# Side-chain substitutions in a minibinder against an isomerase

The starting design was a helical minibinder of 68 residues, modelled with its third and fourth helices lying against 1-(5-phosphoribosyl)-5-[(5-phosphoribosylamino)methylideneamino] imidazole-4-carboxamide isomerase. All structures and binding effects described here were computed, not measured.

Target sequence: MLLIPAIDLKDGQCVRLRQGAMDDATIFSDDPVKVAAHWRDQGARRLHLVDLNGAFAGKPKNLAVIRDILGEVGEDMPVQLGGGIRDLDTIEAYLDMGLAYVIIGTAAVKTPGFLHDACDAFPGQVIVGLDAKDGMVAIDGWAKITNHNVIDLAKRFEDYGVNSVIYTDIGRDGMMTGVNIEATVKLAQALTIPVIASGGLTNLDDIRALCAVEDEGIEGAITGRAIYEGSIDFAAAQTLADELAG

Starting binder sequence: SNDELMDMFIKFAKEQGADVDALKKALKDFKDNGGDDVIDLQELAYLFFRDQGVDLNKYYDALDAFFQ

Binder helix 3 ran along the target's helical stretch from P112 to D117 and reached H148, L153, R156 and Y160, with binder D37 and D40 forming salt bridges to R156. Binder helix 4 met target R86, A107, K110, T111 and I145. Each mutant carried one substitution in the binder and was compared with the working design, the best sequence up to that point.

## 1. E43D

Binder E43, in helix 3, lay against target G113 and Y160 and hydrogen-bonded to H116 and Y160. In the predictions, the E43D mutant looked like a worse binder than the starting design and was set aside. It could not be placed reliably on the target. Aspartate keeps the charge but is one methylene shorter, so it probably could not reach the same partners.

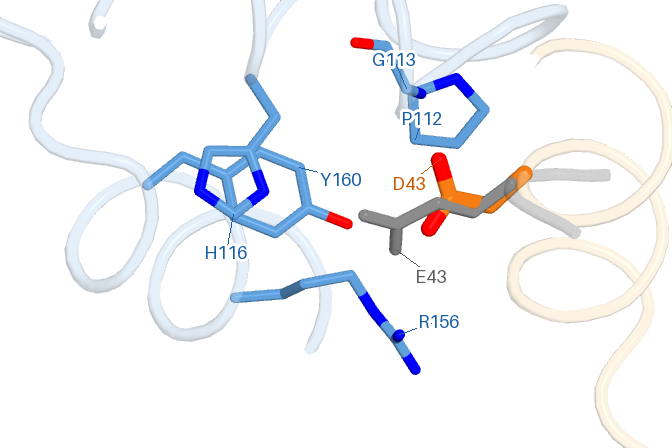
Binder E43D near target P112, G113, H116, R156 and Y160, with the old side chain in gray, the new one in orange and target residues in blue. The close-ups each come from a single predicted structure, whose polar contacts are dashed; the text follows the consensus of the predictions, so the two can differ.

## 2. D64E

Binder D64, in helix 4, formed a salt bridge with target K110. When D64E was introduced, predicted binding held about steady, and D64 was retained. Glutamate made the same salt bridge, perhaps because the flexible lysine could accommodate either length.

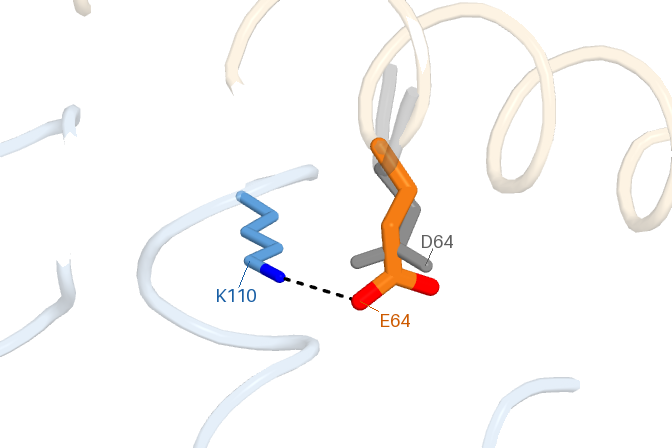
Binder D64E beside target K110.

## 3. I39F

Binder I39, in helix 3, rested against target P112, H148, L153 and R156. Predicted binding was enhanced by I39F, and this mutant became the working design. Phenylalanine kept those contacts and also reached target V109 and I145, while binder F67 gained contact with target K144. The larger ring probably filled this mostly nonpolar site more completely.

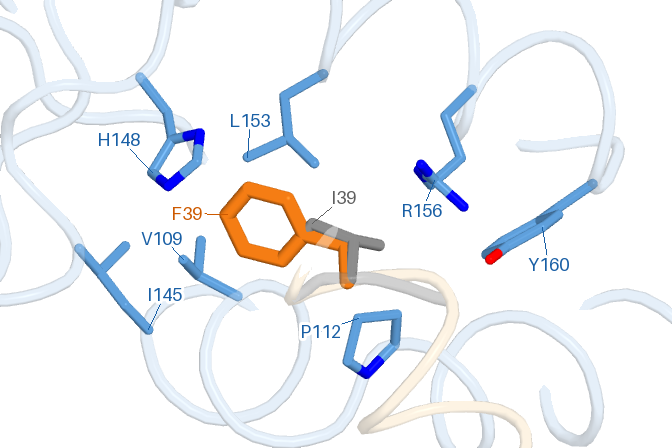
Binder I39F among target V109, P112, I145, H148, L153, R156 and Y160.

## 4. N57D

Binder N57, in helix 4, hydrogen-bonded to R86 in a target loop. Given N57D, the mutant was expected to fall short of the working design in binding, so N57 stayed.

Aspartate formed a salt bridge with R86, but binder D61 lost its own bridge to that arginine. Binder F39 also left target I145, and binder Q42 lost its hydrogen bond to the target backbone. New contacts from binder Q42 and L63 to target P112 and T111, respectively, evidently did not compensate. The added charge may merely have competed for an arginine that already had a partner.

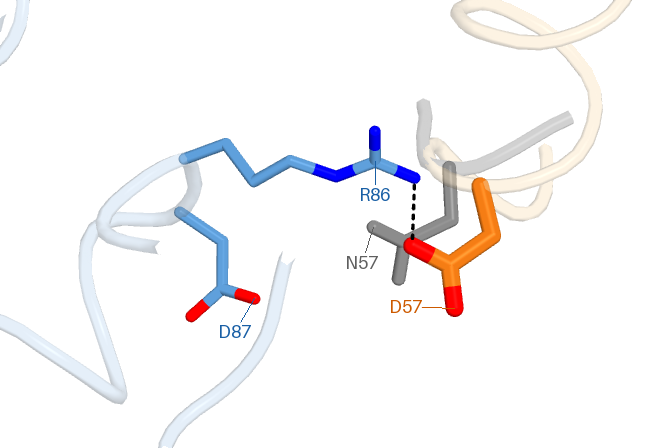
Binder N57D near target R86 and D87.

## 5. E4D

Binder E4, in helix 1, only grazed target K144. Applied to the working design, E4D was predicted to be roughly neutral for binding and was not adopted. The shorter side chain made no lasting contact with the target, and such a marginal position probably had little to lose.

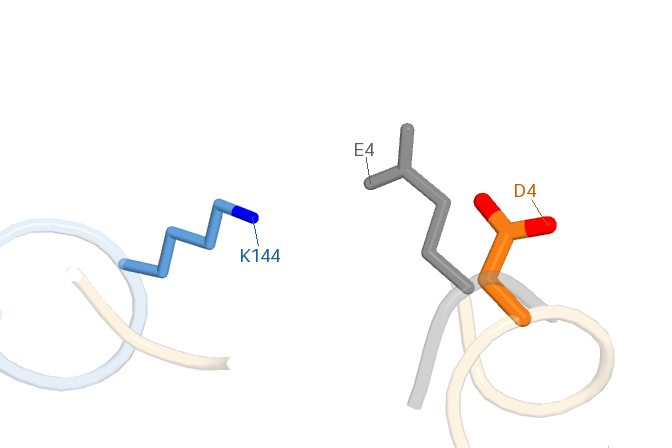
Binder E4D near target K144.

## 6. Y60K

Binder Y60, in helix 4, lay against target R86, A107 and K110. The Y60K mutant was modelled as a far worse binder than the working design and was discarded. No dependable bound arrangement emerged. Lysine removed a broad aromatic surface and would have brought positive charge close to the target's arginine and lysine; either change could have been responsible.

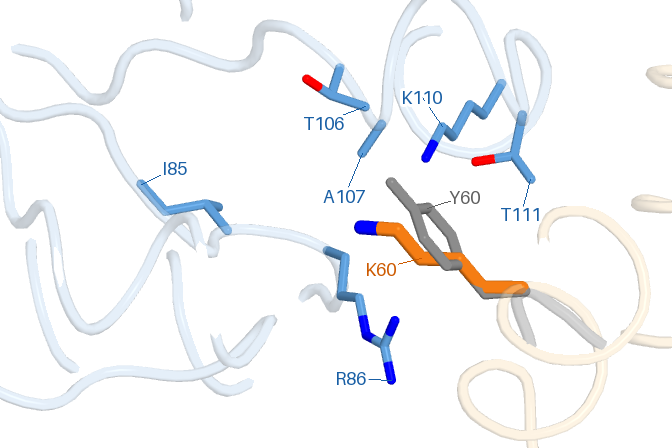
Binder Y60K, overlaid on the earlier design's pose, near target I85, R86, T106, A107, K110 and T111.

## 7. F39Y

Binder F39 occupied the site lined by target V109, P112, I145, H148, L153 and R156. When F39Y was introduced, predicted binding declined sharply, and phenylalanine was kept. The mutant's position on the target was uncertain. Tyrosine adds only a hydroxyl, which suggested that the site lacked either room or a hydrogen-bonding partner at the tip of the ring.

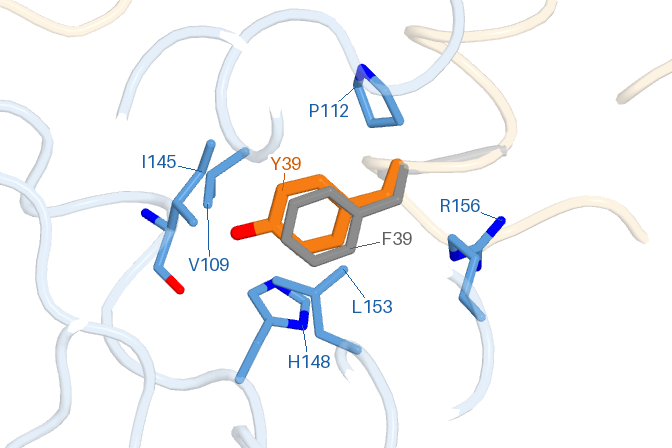
Binder F39Y, overlaid on the earlier design's pose, among target V109, P112, I145, H148, L153 and R156.

## 8. D64L

In the working design, binder D64 paired with target K110 and also hydrogen-bonded to W142. Computed binding was greatly diminished by D64L, which was rejected. The modelling settled on no convincing complex. Leucine resembles aspartate in shape but cannot make either polar interaction, whereas the tolerated glutamate had preserved the link to K110.

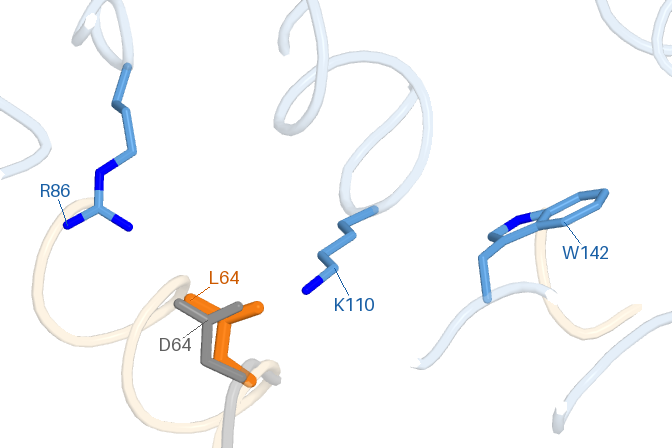
Binder D64L near target R86, K110 and W142.

## 9. F66M

Binder F66, near the end of helix 4, made only glancing contact with target K144. Given F66M, the mutant was expected to bind less well than the working design, and F66 remained.

Methionine found no consistent target contact. Elsewhere, binder F39, Q42 and L63 lost their respective interactions with target I145, the K110 backbone and W142, and binder D64 approached the like-charged target D140. Binder Q42 and F67 did gain contact with target P112 and K110, respectively. The direct contacts at position 66 did not explain the decline; the ring may have helped hold the binder's helices in place.

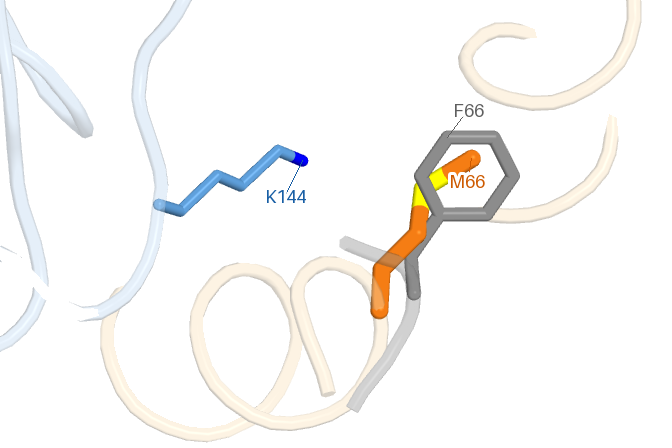
Binder F66M near target K144.

## 10. Q42L

Binder Q42, in helix 3, hydrogen-bonded to the backbone of target K110. Q42L was predicted to be beneficial for binding and joined I39F in the working design.

Leucine gave up the hydrogen bond and settled against target P112. Binder Y46 shifted from target D117 to T111, and the salt bridge between binder D61 and target R86 disappeared. Nonpolar contact with the proline ring was apparently worth more than the polar interactions surrendered, possibly because it extended the hydrophobic patch around binder F39.

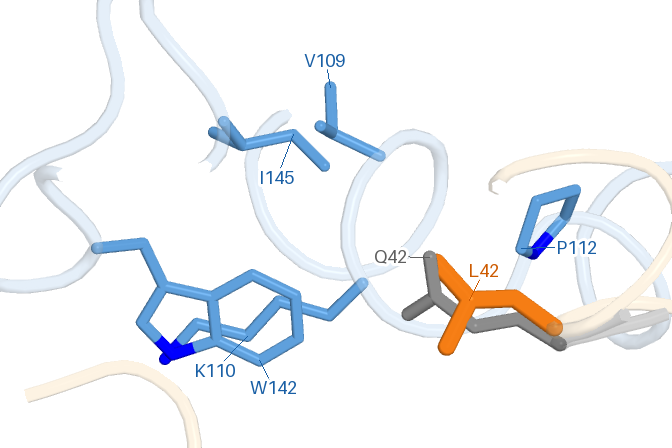
Binder Q42L near target V109, K110, P112, W142 and I145.

## 11. F39K

The ring of binder F39 still sat among target V109, P112, I145, H148, L153 and R156. Computationally, the F39K mutant looked like a much weaker binder than the working design and was dropped. It had no well-defined placement. Lysine would have put a positive charge among nonpolar groups and near R156, probably a poor exchange for the ring.

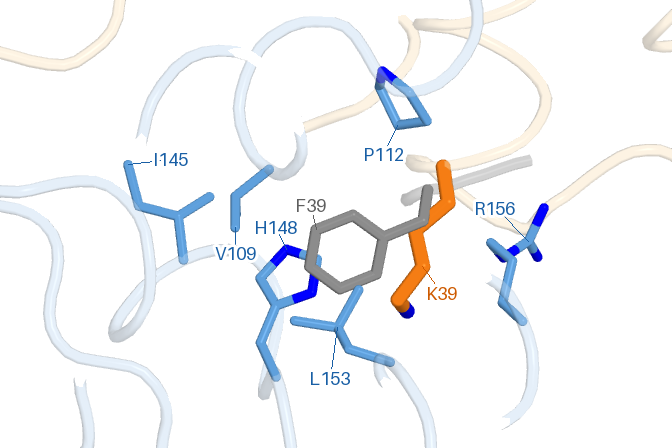
Binder F39K among target V109, P112, I145, H148, L153 and R156.

## 12. E43I

Binder E43 now had a salt bridge to target R156, alongside its contact with G113 and hydrogen bonds to H116 and Y160. When E43I was introduced, predicted binding fell steeply, so glutamate stayed.

Isoleucine touched target P112, G113 and Y160 but could form none of those polar bonds. Binder Y46 regained its hydrogen bond to target D117 while leaving T111, and binder V38 lost contact with target H148. Together with E43D, this suggested that the position needed both a polar end group and the length to deliver it.

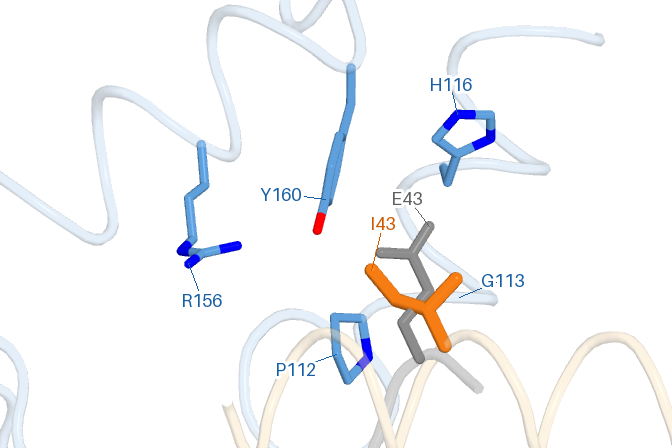
Binder E43I near target P112, G113, H116, R156 and Y160.

## 13. D64N

Binder D64 still linked target K110 and W142 through a salt bridge and a hydrogen bond. Predicted binding was essentially unaffected by D64N, and the working design was left unchanged.

Asparagine hydrogen-bonded to both partners. Binder Y60 exchanged a hydrogen bond to the backbone of target R86 for contact with A107 and K110. Since aspartate, glutamate and asparagine all served and leucine did not, hydrogen bonding seemed to matter more here than charge.

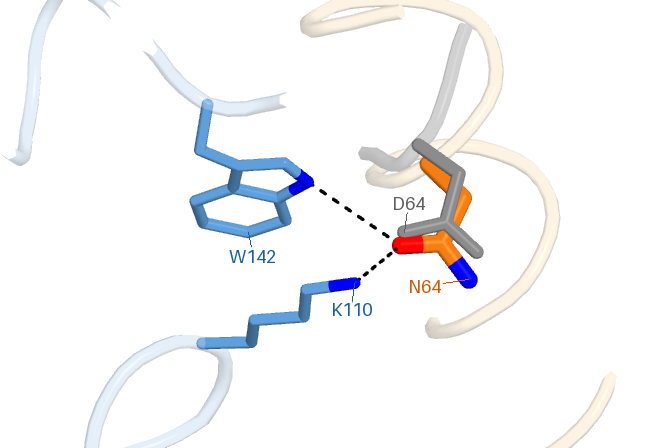
Binder D64N beside target K110 and W142.

## 14. Y59E

Binder Y59, in helix 4, leaned against target T111. Given Y59E, the mutant was expected to fall far short of the working design in binding and was not pursued. Its bound orientation could not be established. The modest contact with T111 hardly accounted for so large an effect. The ring may also have supported the binder's fold, or the new charge may have been poorly accommodated.

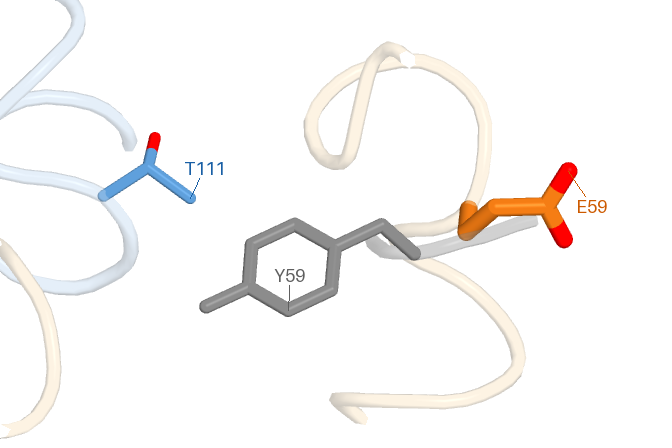
Binder Y59E beside target T111.

## 15. L47F

Binder L47, in helix 3, just brushed target D117. Applied to the working design, L47F was predicted to strengthen binding and was carried forward.

Phenylalanine spread across target G113, H116 and D117, and binder Y46 recovered its contact and hydrogen bond with D117. Binder Y46 and Y59 both left target T111, and binder V38 left H148. Glycine's lack of a side chain probably allowed the larger ring to lie close against the target helix.

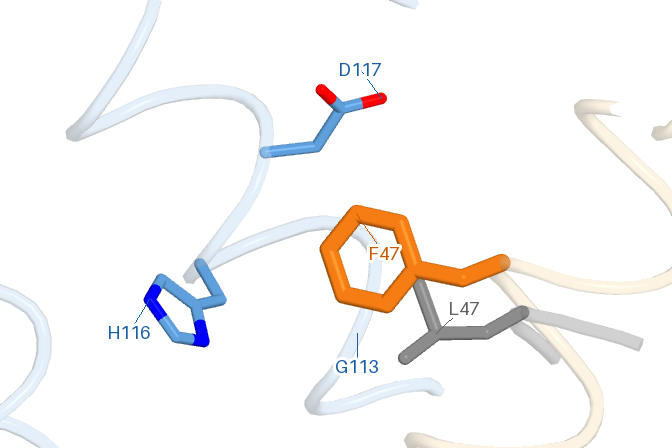
Binder L47F beside target G113, H116 and D117.

## 16. F39H

In the updated working design, binder F39 contacted target P112, I145, H148, L153 and R156. The F39H mutant was predicted to be a worse binder, and phenylalanine was retained.

Histidine hydrogen-bonded to target H148 and stayed against L153 and R156, but no longer reached P112 or I145. The new bond apparently did not repay the lost nonpolar contact. As with tyrosine and lysine, added polarity seemed ill suited to this site.

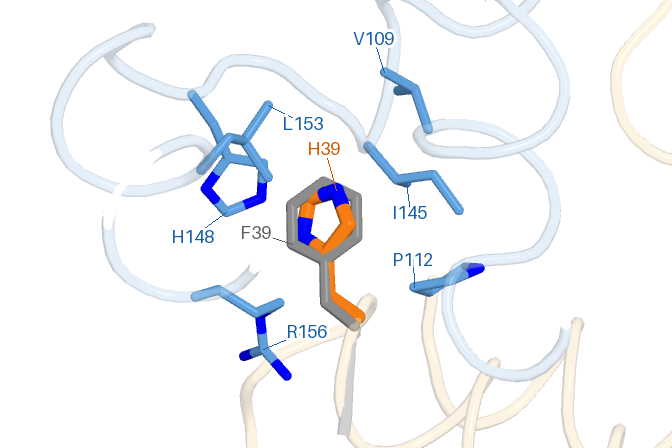
Binder F39H among target V109, P112, I145, H148, L153 and R156.

## The final design

The best design overall carried I39F+Q42L+L47F, all in helix 3. It was predicted to bind far better than the starting design, with a confidently modelled interface.

Final binder sequence: SNDELMDMFIKFAKEQGADVDALKKALKDFKDNGGDDVFDLLELAYFFFRDQGVDLNKYYDALDAFFQ

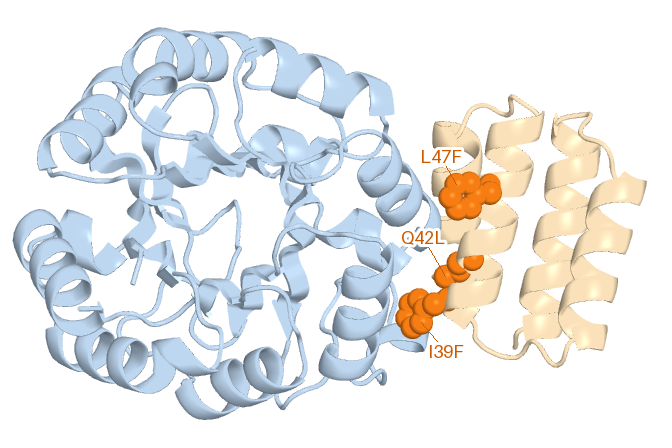
The final complex, with the target in pale blue, the binder in pale orange and side chains that differ from the start as orange spheres.

## What the target wants from a binder

The predictions favored nonpolar bulk along binder helix 3: phenylalanine at 39 among target P112, I145, H148, L153 and R156, leucine at 42 against P112, and phenylalanine at 47 over G113, H116 and D117. At position 39, isoleucine was less effective, and histidine and especially tyrosine or lysine were choices to avoid.

They also favored keeping particular polar groups. Binder position 43 did best with glutamate reaching target H116 and Y160, rather than a shorter or nonpolar side chain. Position 64 accepted aspartate, glutamate or asparagine facing target K110, but not leucine. At 57, asparagine was preferred to another acid beside target R86. The binder's D37 and D40 salt bridges to target R156, and its Y46 and R50 bonds to D117, were present in the final model, although those positions were never varied.

In binder helix 4, the predictions favored retaining Y60 against target R86, along with Y59 and F66 despite their sparse direct contacts. Replacing either tyrosine with the charged residue tested was particularly costly.